Designing a minibinder against anthranilate/aminodeoxychorismate synthase component II

The target was anthranilate/aminodeoxychorismate synthase component II from a Planctomycetota bacterium, possibly one domain of the protein. Its site comprised a helix, neighbouring strands and loops, met by two helices of a 90-residue minibinder. Every structure and binding outcome described here was computed, not measured.

Target sequence: MLLIVDNRDSFTFNLVQALRGMGQEVRVRPASTLDARAVRALDPQRIVIGPGPGRPETAGASLEIIRAFAGALPILGVCLGHQAIAVQLGARLVVSRHLKHGQTTRITHSGVGLFRGLPSPLDQTRYNSLTIDPDSLPEELEITAHDGFGEIMGVRHRLWPLEGVQFHPEAIRSCRGIEVLRNFVEPWPSVPAEHAPSSVTTASTDTPELARHAP

Starting binder: DEDEYLFLRDLEYYEDQKEDLKEFAEGLIEIESEDDLEIVRRLVEFFETQEEFAEEFAPENPRARELLEDPEFQAFLEQMEEYKELLSQR

Computed backbone of the complex, before any changes:
């Protein structure tokens, strides 16, 4: 089961529709109704922290959920959820110098993680007025995408299946946005244990220590 | 209950985005690439699902009835039928 944490955004339906269209069993819960205990009771295999208005510090349980489950199971953050991942790991947000409201923007990406097998650049819809301050990005996160002005549009954890995008891959105008979401729900490729991303197996559980210490 | 919650989110998206969707659909004069076809498929899916939810909830929800009676929404549904015909020829 895949859990979507709804931060009161109109795009939540598009996320549900896209992920169900890929054969995922999707459950949606308002962030205001969740805490770490409620999420454990739902027993999800993957979590999507959805878009929403405002700042991640006021997005209810989103930061608590990231703190509790990062390194234990795959987490995708979209727009507000992307910012929540960064903030939970110690990054700061700043006002975007290039505001885009309902416009597409050209995203250049690294071809890893959510972007594996995808062409670069891609046109994606964005609505954000806040962006990650690149000078505050913690060492645990690598940048996976930028816009044409160098603003951060994607990040991922170097070890854990914890990724975020500032844009809306679920938006109808987002070129190949479905493939971005598909790359989140596909099984992680096998890797040597010493290089494995955060594993849900009992044999490799030591990595969560870094998530427990952020910030 | 979850379906009604999703319908209300879907209706909010339509109300927020309908001018952009209209402009985008009007600008989609030639459908030549696979990326164009994928966008058209997503538009068709969006409006068909929205119609299905609105029909499901219309007996008890006046916003659903209002949507189904909206000439602008009906014009979108007609355009989606044209797109479906185009997709079937490819």
């Amino acid at each position: 089961m895949l859990l979507i944490v709804d931060n009161r955004d109109s795009f939540t339906f598009n996320l549900v529709q896209a992920l169900r269209g890929m054969g995922q069993e999707v459950r949606v819960r308002p962030a205001s109704t969740l805490d770490a205990r409620a999420v454990r009771a739902l027993d999800p295999q993957r979590i999507v922290i959805g878009p929403g208005p405002g700042r991640p510090e006021t997005a209810g349980a989103s930061l608590e959920i990231i703190r509790a489950f990062a390194g234990a199971l795959p987490i995708l953050g979209v727009c507000l959820g992307h910012q929540a991942i960064a903030v939970q790991l110690g990054a700061r947000l700043v006002v975007s110098r290039h505001l885009k409201h309902g416009q597409t923007t050209r995203i250049t990406h690294s071809g890893v993680g959510l972007f594996r097998g995808l062409p670069s650049p891609l046109d994606q819809t964005r609505y954000n007025s806040l962006t990650i301050d690149p000078d505050s990005l913690p060492e645990e996160l690598e940048i996976t995408a930028h816009d044409g002005f160098g603003e951060i549009m994607g990040v991922r954890h170097r070890l854990w299946p914890l990724e975020g995008v500032q844009f809306h891959p679920e938006a109808i105008r987002s070129c190949r946005g479905i493939e971005v979401l598909r790359n989140f729900v596909e099984p992680w490729p096998s890797v040597p244990a010493e290089h494995a991303p955060s594993s849900v197996t009992t044999a490799s559980t030591d990595t969560p220590e870094l998530a427990r210490h952020a910030p | 209950d979850e379906d009604e919650y999703l319908f209300l989110r879907d209706l909010e998206y339509y109300e927020d985005q309908k001018e952009d969707l209209k402009e985008f659909a009007e600008g989609l004069i030639e459908i030549e690439s696979e990326d164009d076809l994928e966008i058209v498929r997503r538009l068709v899916e969006f409006f068909e699902t929205q119609e299905e939810f609105a029909e499901e909830f219309a007996p008890e929800n006046p916003r659903a009835r209002e949507l189904l009676e909206d000439p602008e929404f009906q014009a979108f549904l007609e355009q989606m039928e044209e797109y479906k015909e185009l997709l079937s020829q490819r």

The binder's first helix ran past target R20, V28, D6 and F13, while its second lay against F13, Q17 and the loop around I172. Each step applied one or more swaps to the reference, the best design so far.

Step 1 was D10G+K22R+E60D. Binder D10 had rested against target F13, while K22 and E60 had no steady contact. This variant was predicted to be a much stronger binder than the starting design and became the reference. G10 only grazed F13, binder F46 shifted from target I172 to F13, and binder Y13 and D20 reached target N14 and R173, respectively. Removing a carboxylate beside an aromatic ring may have helped, since the other swapped positions still touched nothing, but no swap was tested alone.

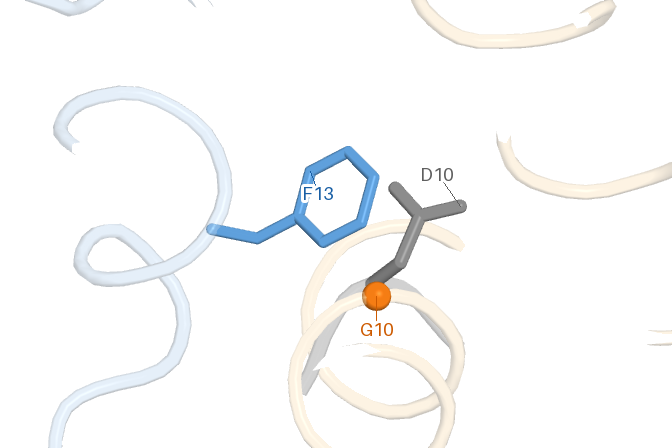
D10G beside target F13, with the old side chain gray, the new one orange and target residues blue. Throughout, dashed lines are the polar contacts of just the one model drawn; the text goes by what most predictions agree on, which may be fewer bonds.

Step 2 was R9Y. Binder R9 had formed a salt bridge with target D6 while lying against the like-charged R8. Following the swap, the modelled complex was less stable. The tyrosine hydrogen-bonded to D6 and touched target D9, S10 and T12, but binder Y5 lost target P30 and binder Y13 lost S10. The added packing apparently did not repay the lost charge pair and disturbed neighbours.

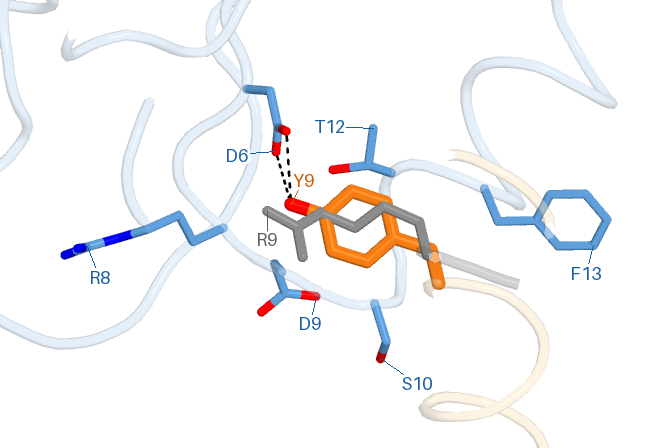
R9Y among target D6, R8, D9, S10 and T12.

Step 3 was D3E+R9Y+L28Y. Binder D3 had brushed target R20, R9 paired with target D6, and L28 had no steady contact. From what the model said, the combination likely diminished binding. Neither E3 nor Y28 engaged the target, and Y9 behaved much as before, so the missing salt bridge was again a plausible cause.

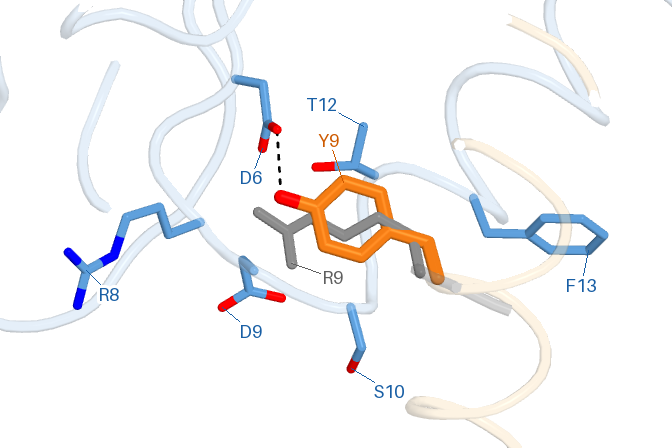
R9Y in this combination, near target D6, R8, D9, S10 and T12.

Step 4 was E2A+E12S+R42Y. Binder E2 had formed salt bridges with target R20 and R29, and E12 had skimmed S10. Binder R42 had hydrogen-bonded to the backbone of target E170 and A171 and lain against I172 and I178. The binder bearing these swaps fell far short of the reference in the predictions. It could not be placed reliably on the target. Polar anchors on both helices had gone at once, so the cost of each was unknown.

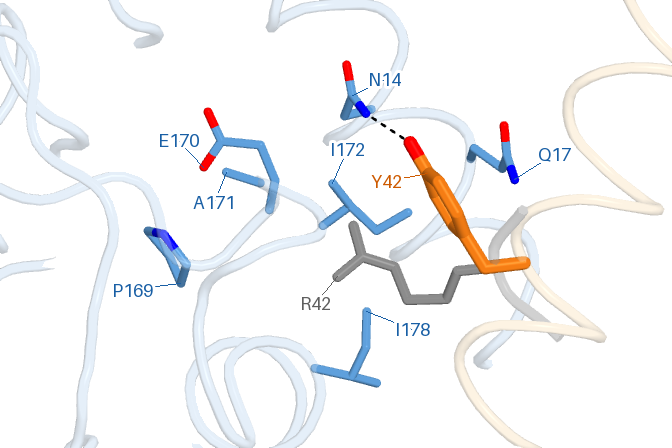
R42Y near target E170, A171, I172 and I178.

Step 5 was Y5F. Binder Y5 had hydrogen-bonded to target D6 and packed against D6, V28 and P30. The swap appeared detrimental to predicted binding. Phenylalanine kept the packing but lacked the hydroxyl, which suggested that the hydrogen bond itself mattered.

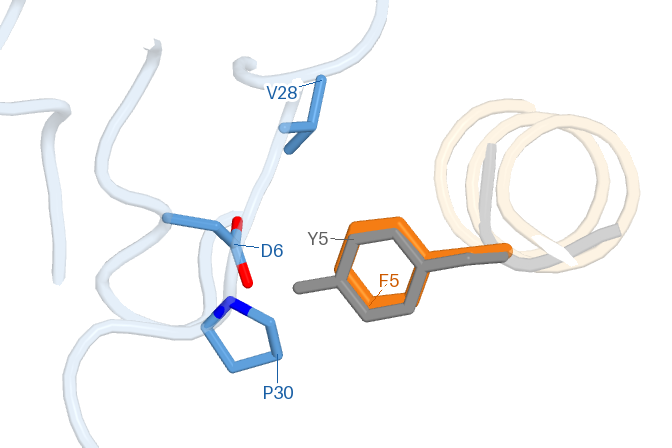
Y5F beside target D6, V28 and P30.

Step 6 was E12Q, at a binder residue that had only skimmed target S10. The variant was no different from the reference in predicted binding, and the reference stayed. Q12 settled against S10, while binder D35 lost a salt bridge to target R176. The charge at position 12 seemed dispensable.

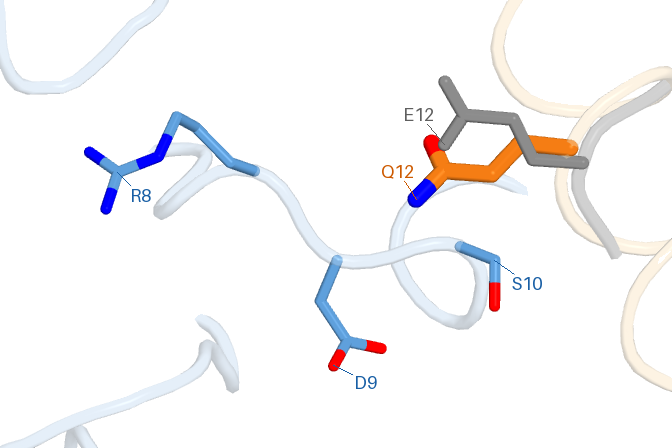
E12Q near target R8, D9 and S10.

Step 7 was E2H+Y5F+L6S. Binder E2 had paired with target R20 and R29, Y5 had bonded to target D6, and L6 had lain on target V16 and V28. Following these swaps, the computed complex was far less stable. No dependable binding arrangement emerged. Losing a charge, a hydroxyl and a hydrophobic side chain together probably loosened this end of the first helix, though only Y5F had been tested separately.

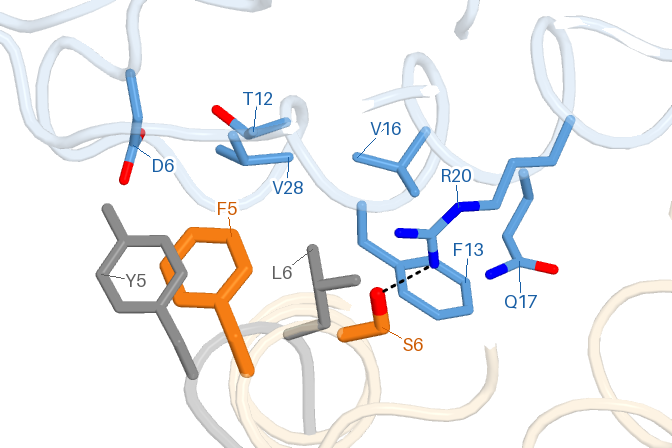
Y5F and L6S near target D6, F13, V16 and V28.

Step 8 was E12I, again replacing the binder glutamate at the edge of target S10. According to the model, it likely had no effect on binding, and it was not kept. Isoleucine touched S10 as glutamine had. With charged, polar and hydrophobic residues faring alike, this position looked peripheral.

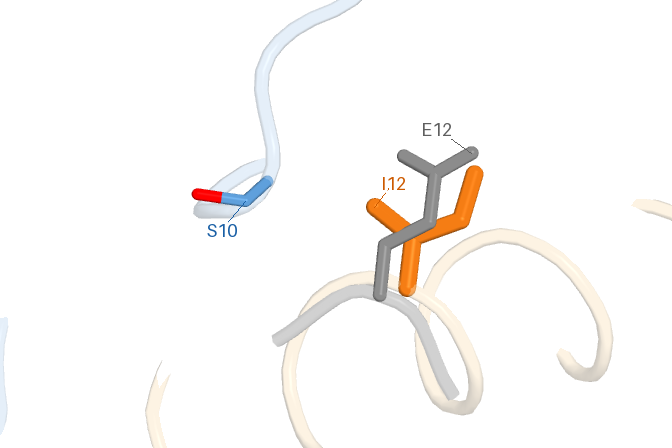
E12I beside target S10.

Step 9 was E2D. Besides its salt bridges to target R20 and R29, binder E2 had touched R27 and V28. The binder bearing E2D was predicted to perform like the reference, which stayed. The shorter acid kept R29 and V28 but no longer reached R20 or R27. Pairing with R29 may have been sufficient.

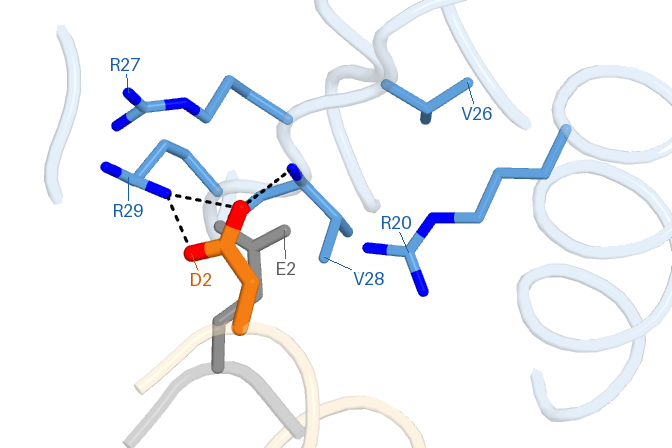
E2D near target R20, R27, V28 and R29.

Step 10 was D3E+L6I+G27S. Binder D3 had brushed target R20, L6 had lain on V16 and V28, and G27 had no steady contact. The set appeared beneficial to predicted binding and became the reference. E3 took over the R20 salt bridge from binder E2, which kept R29 and gained a hydrogen bond to the V28 backbone. I6 added target F13 to its packing, while S27 touched nothing. Sharing out the arginines and covering more hydrophobic surface could both have helped, but neither was isolated, and E3 had made no such bridge in step 3.

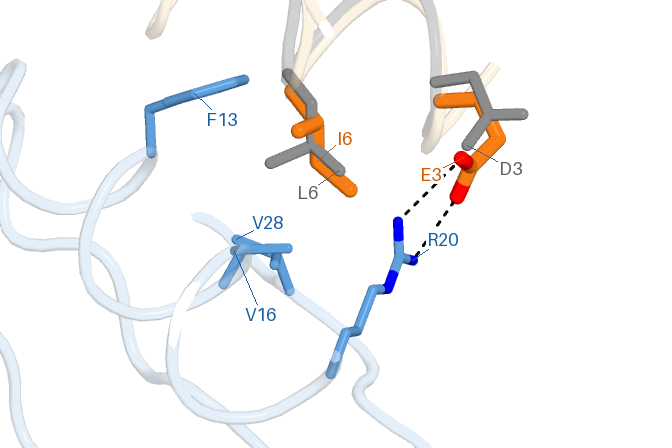
L6I and D3E near target F13, V16, R20 and V28.

Step 11 was E2D+G10Q+R42Q. Binder E2 had held target R29 and the V28 backbone, G10 had grazed F13, and R42 had bonded to the backbone of E170 and A171. This variant was predicted to be a far weaker binder than the reference. Its position on the target was uncertain. Since E2D had been tolerated earlier, suspicion fell on crowding at position 10, the loss of arginine's reach at 42, or both.

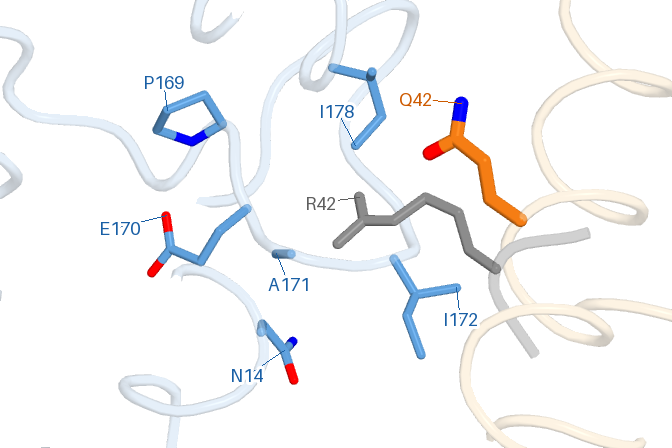
R42Q near target E170, A171, I172 and I178.

Step 12 was G10I+I39E+R41I. Binder G10 had sat at the edge of target F13, I39 had rested on I172, and R41 had no steady contact. Afterwards, the modelled complex was much less stable. Again there was no trustworthy pose to inspect. Bulk beside F13 or a charge against hydrophobic I172 could have been responsible.

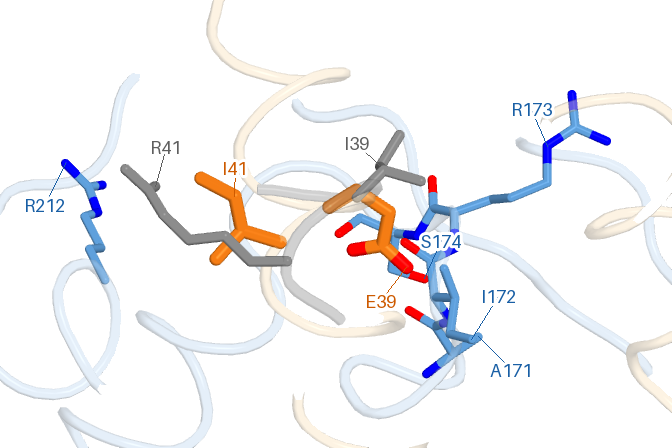
I39E and R41I near target A171, I172 and R173, with the variant laid onto the earlier design's pose.

Step 13 was E2N+I39W+F46Y. Binder E2 had paired with target R29, I39 had touched I172, and F46 had touched F13. From what the model said, these swaps likely diminished binding. N2 kept the bond to the V28 backbone but lost the salt bridge, W39 moved to target C175, and Y46 added target Q17 and I172. The missing charge or the displaced packing at 39 may have outweighed the gains.

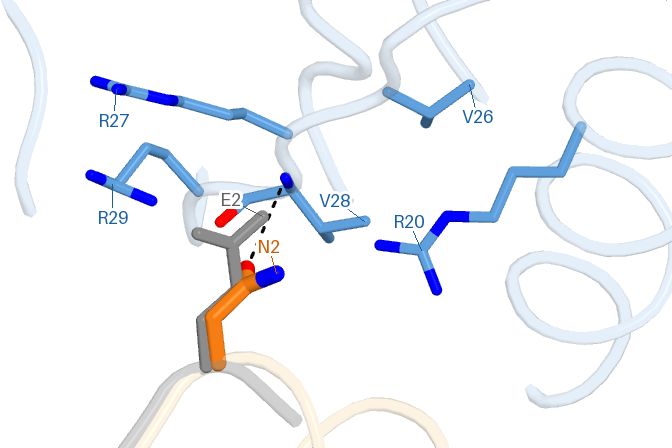
E2N near target R20, R27, V28 and R29.

Step 14 was F24I. Binder F24 had leaned on target R173. The binder bearing F24I outperformed the reference in the predictions and replaced it. I24 still leaned on R173, and binder Y13 lost a contact with target I172. The smaller side chain may have fitted more comfortably, but the contacts did not explain the gain.

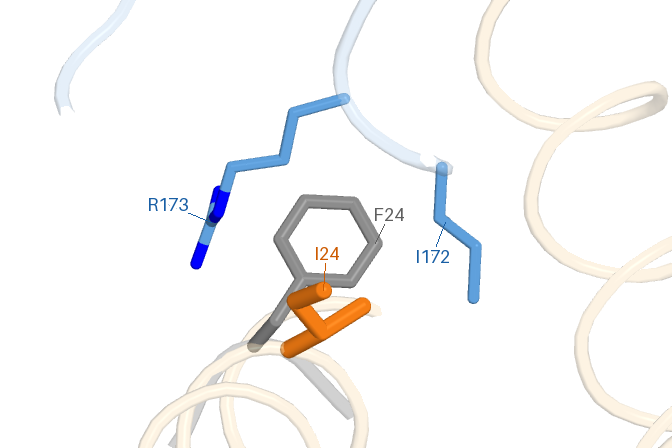
F24I beside target I172 and R173.

Step 15 was R9Y, now on the updated reference, where binder R9 still paired with target D6 and touched R8. The swap appeared detrimental to predicted binding. Tyrosine again spread over target D6, R8, D9, S10 and T12, while binder I39 lost target I172. As before, broader contact seemed a poor substitute for the salt bridge.

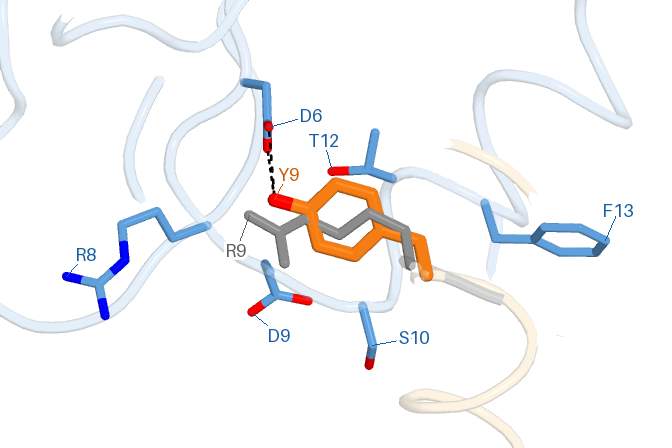
R9Y on the updated reference, among target D6, R8, D9, S10 and T12.

The best design was that of step 14, carrying D3E+L6I+D10G+K22R+F24I+G27S+E60D. It was predicted to bind far better than the start, with a confidently modelled interface.

Final binder: DEEEYIFLRGLEYYEDQKEDLREIAESLIEIESEDDLEIVRRLVEFFETQEEFAEEFAPDNPRARELLEDPEFQAFLEQMEEYKELLSQR

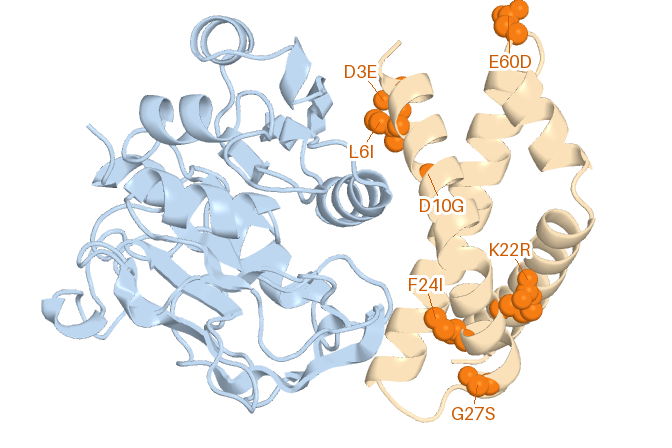
The final complex, with the target pale blue, the binder pale orange and side chains that differ from the start as orange spheres.

For this target, the predictions favored complementary polar groups around hydrophobic packing. The clearest preferences were binder R9 and Y5, giving target D6 a salt bridge and a hydrogen bond, and isoleucine over phenylalanine at 24, beside target R173. Binder position 12 was permissive.

With less direct support, they favored acids at binder positions 2 and 3, facing target R29 and R20, and arginine at 42, bonding to the backbone of E170 and A171. In the final model, binder I6, F46 and F53 packed around target F13, with glycine at 10 leaving room. Binder I39 and L43 covered target I172, and binder D20 and E23 paired with R173.

The predictions argued against Y5F and R9Y, even though the latter touched more of the target. Removing the acid at 2, enlarging 10, or replacing I39 or R42 also looked risky, although each was tried only alongside other swaps.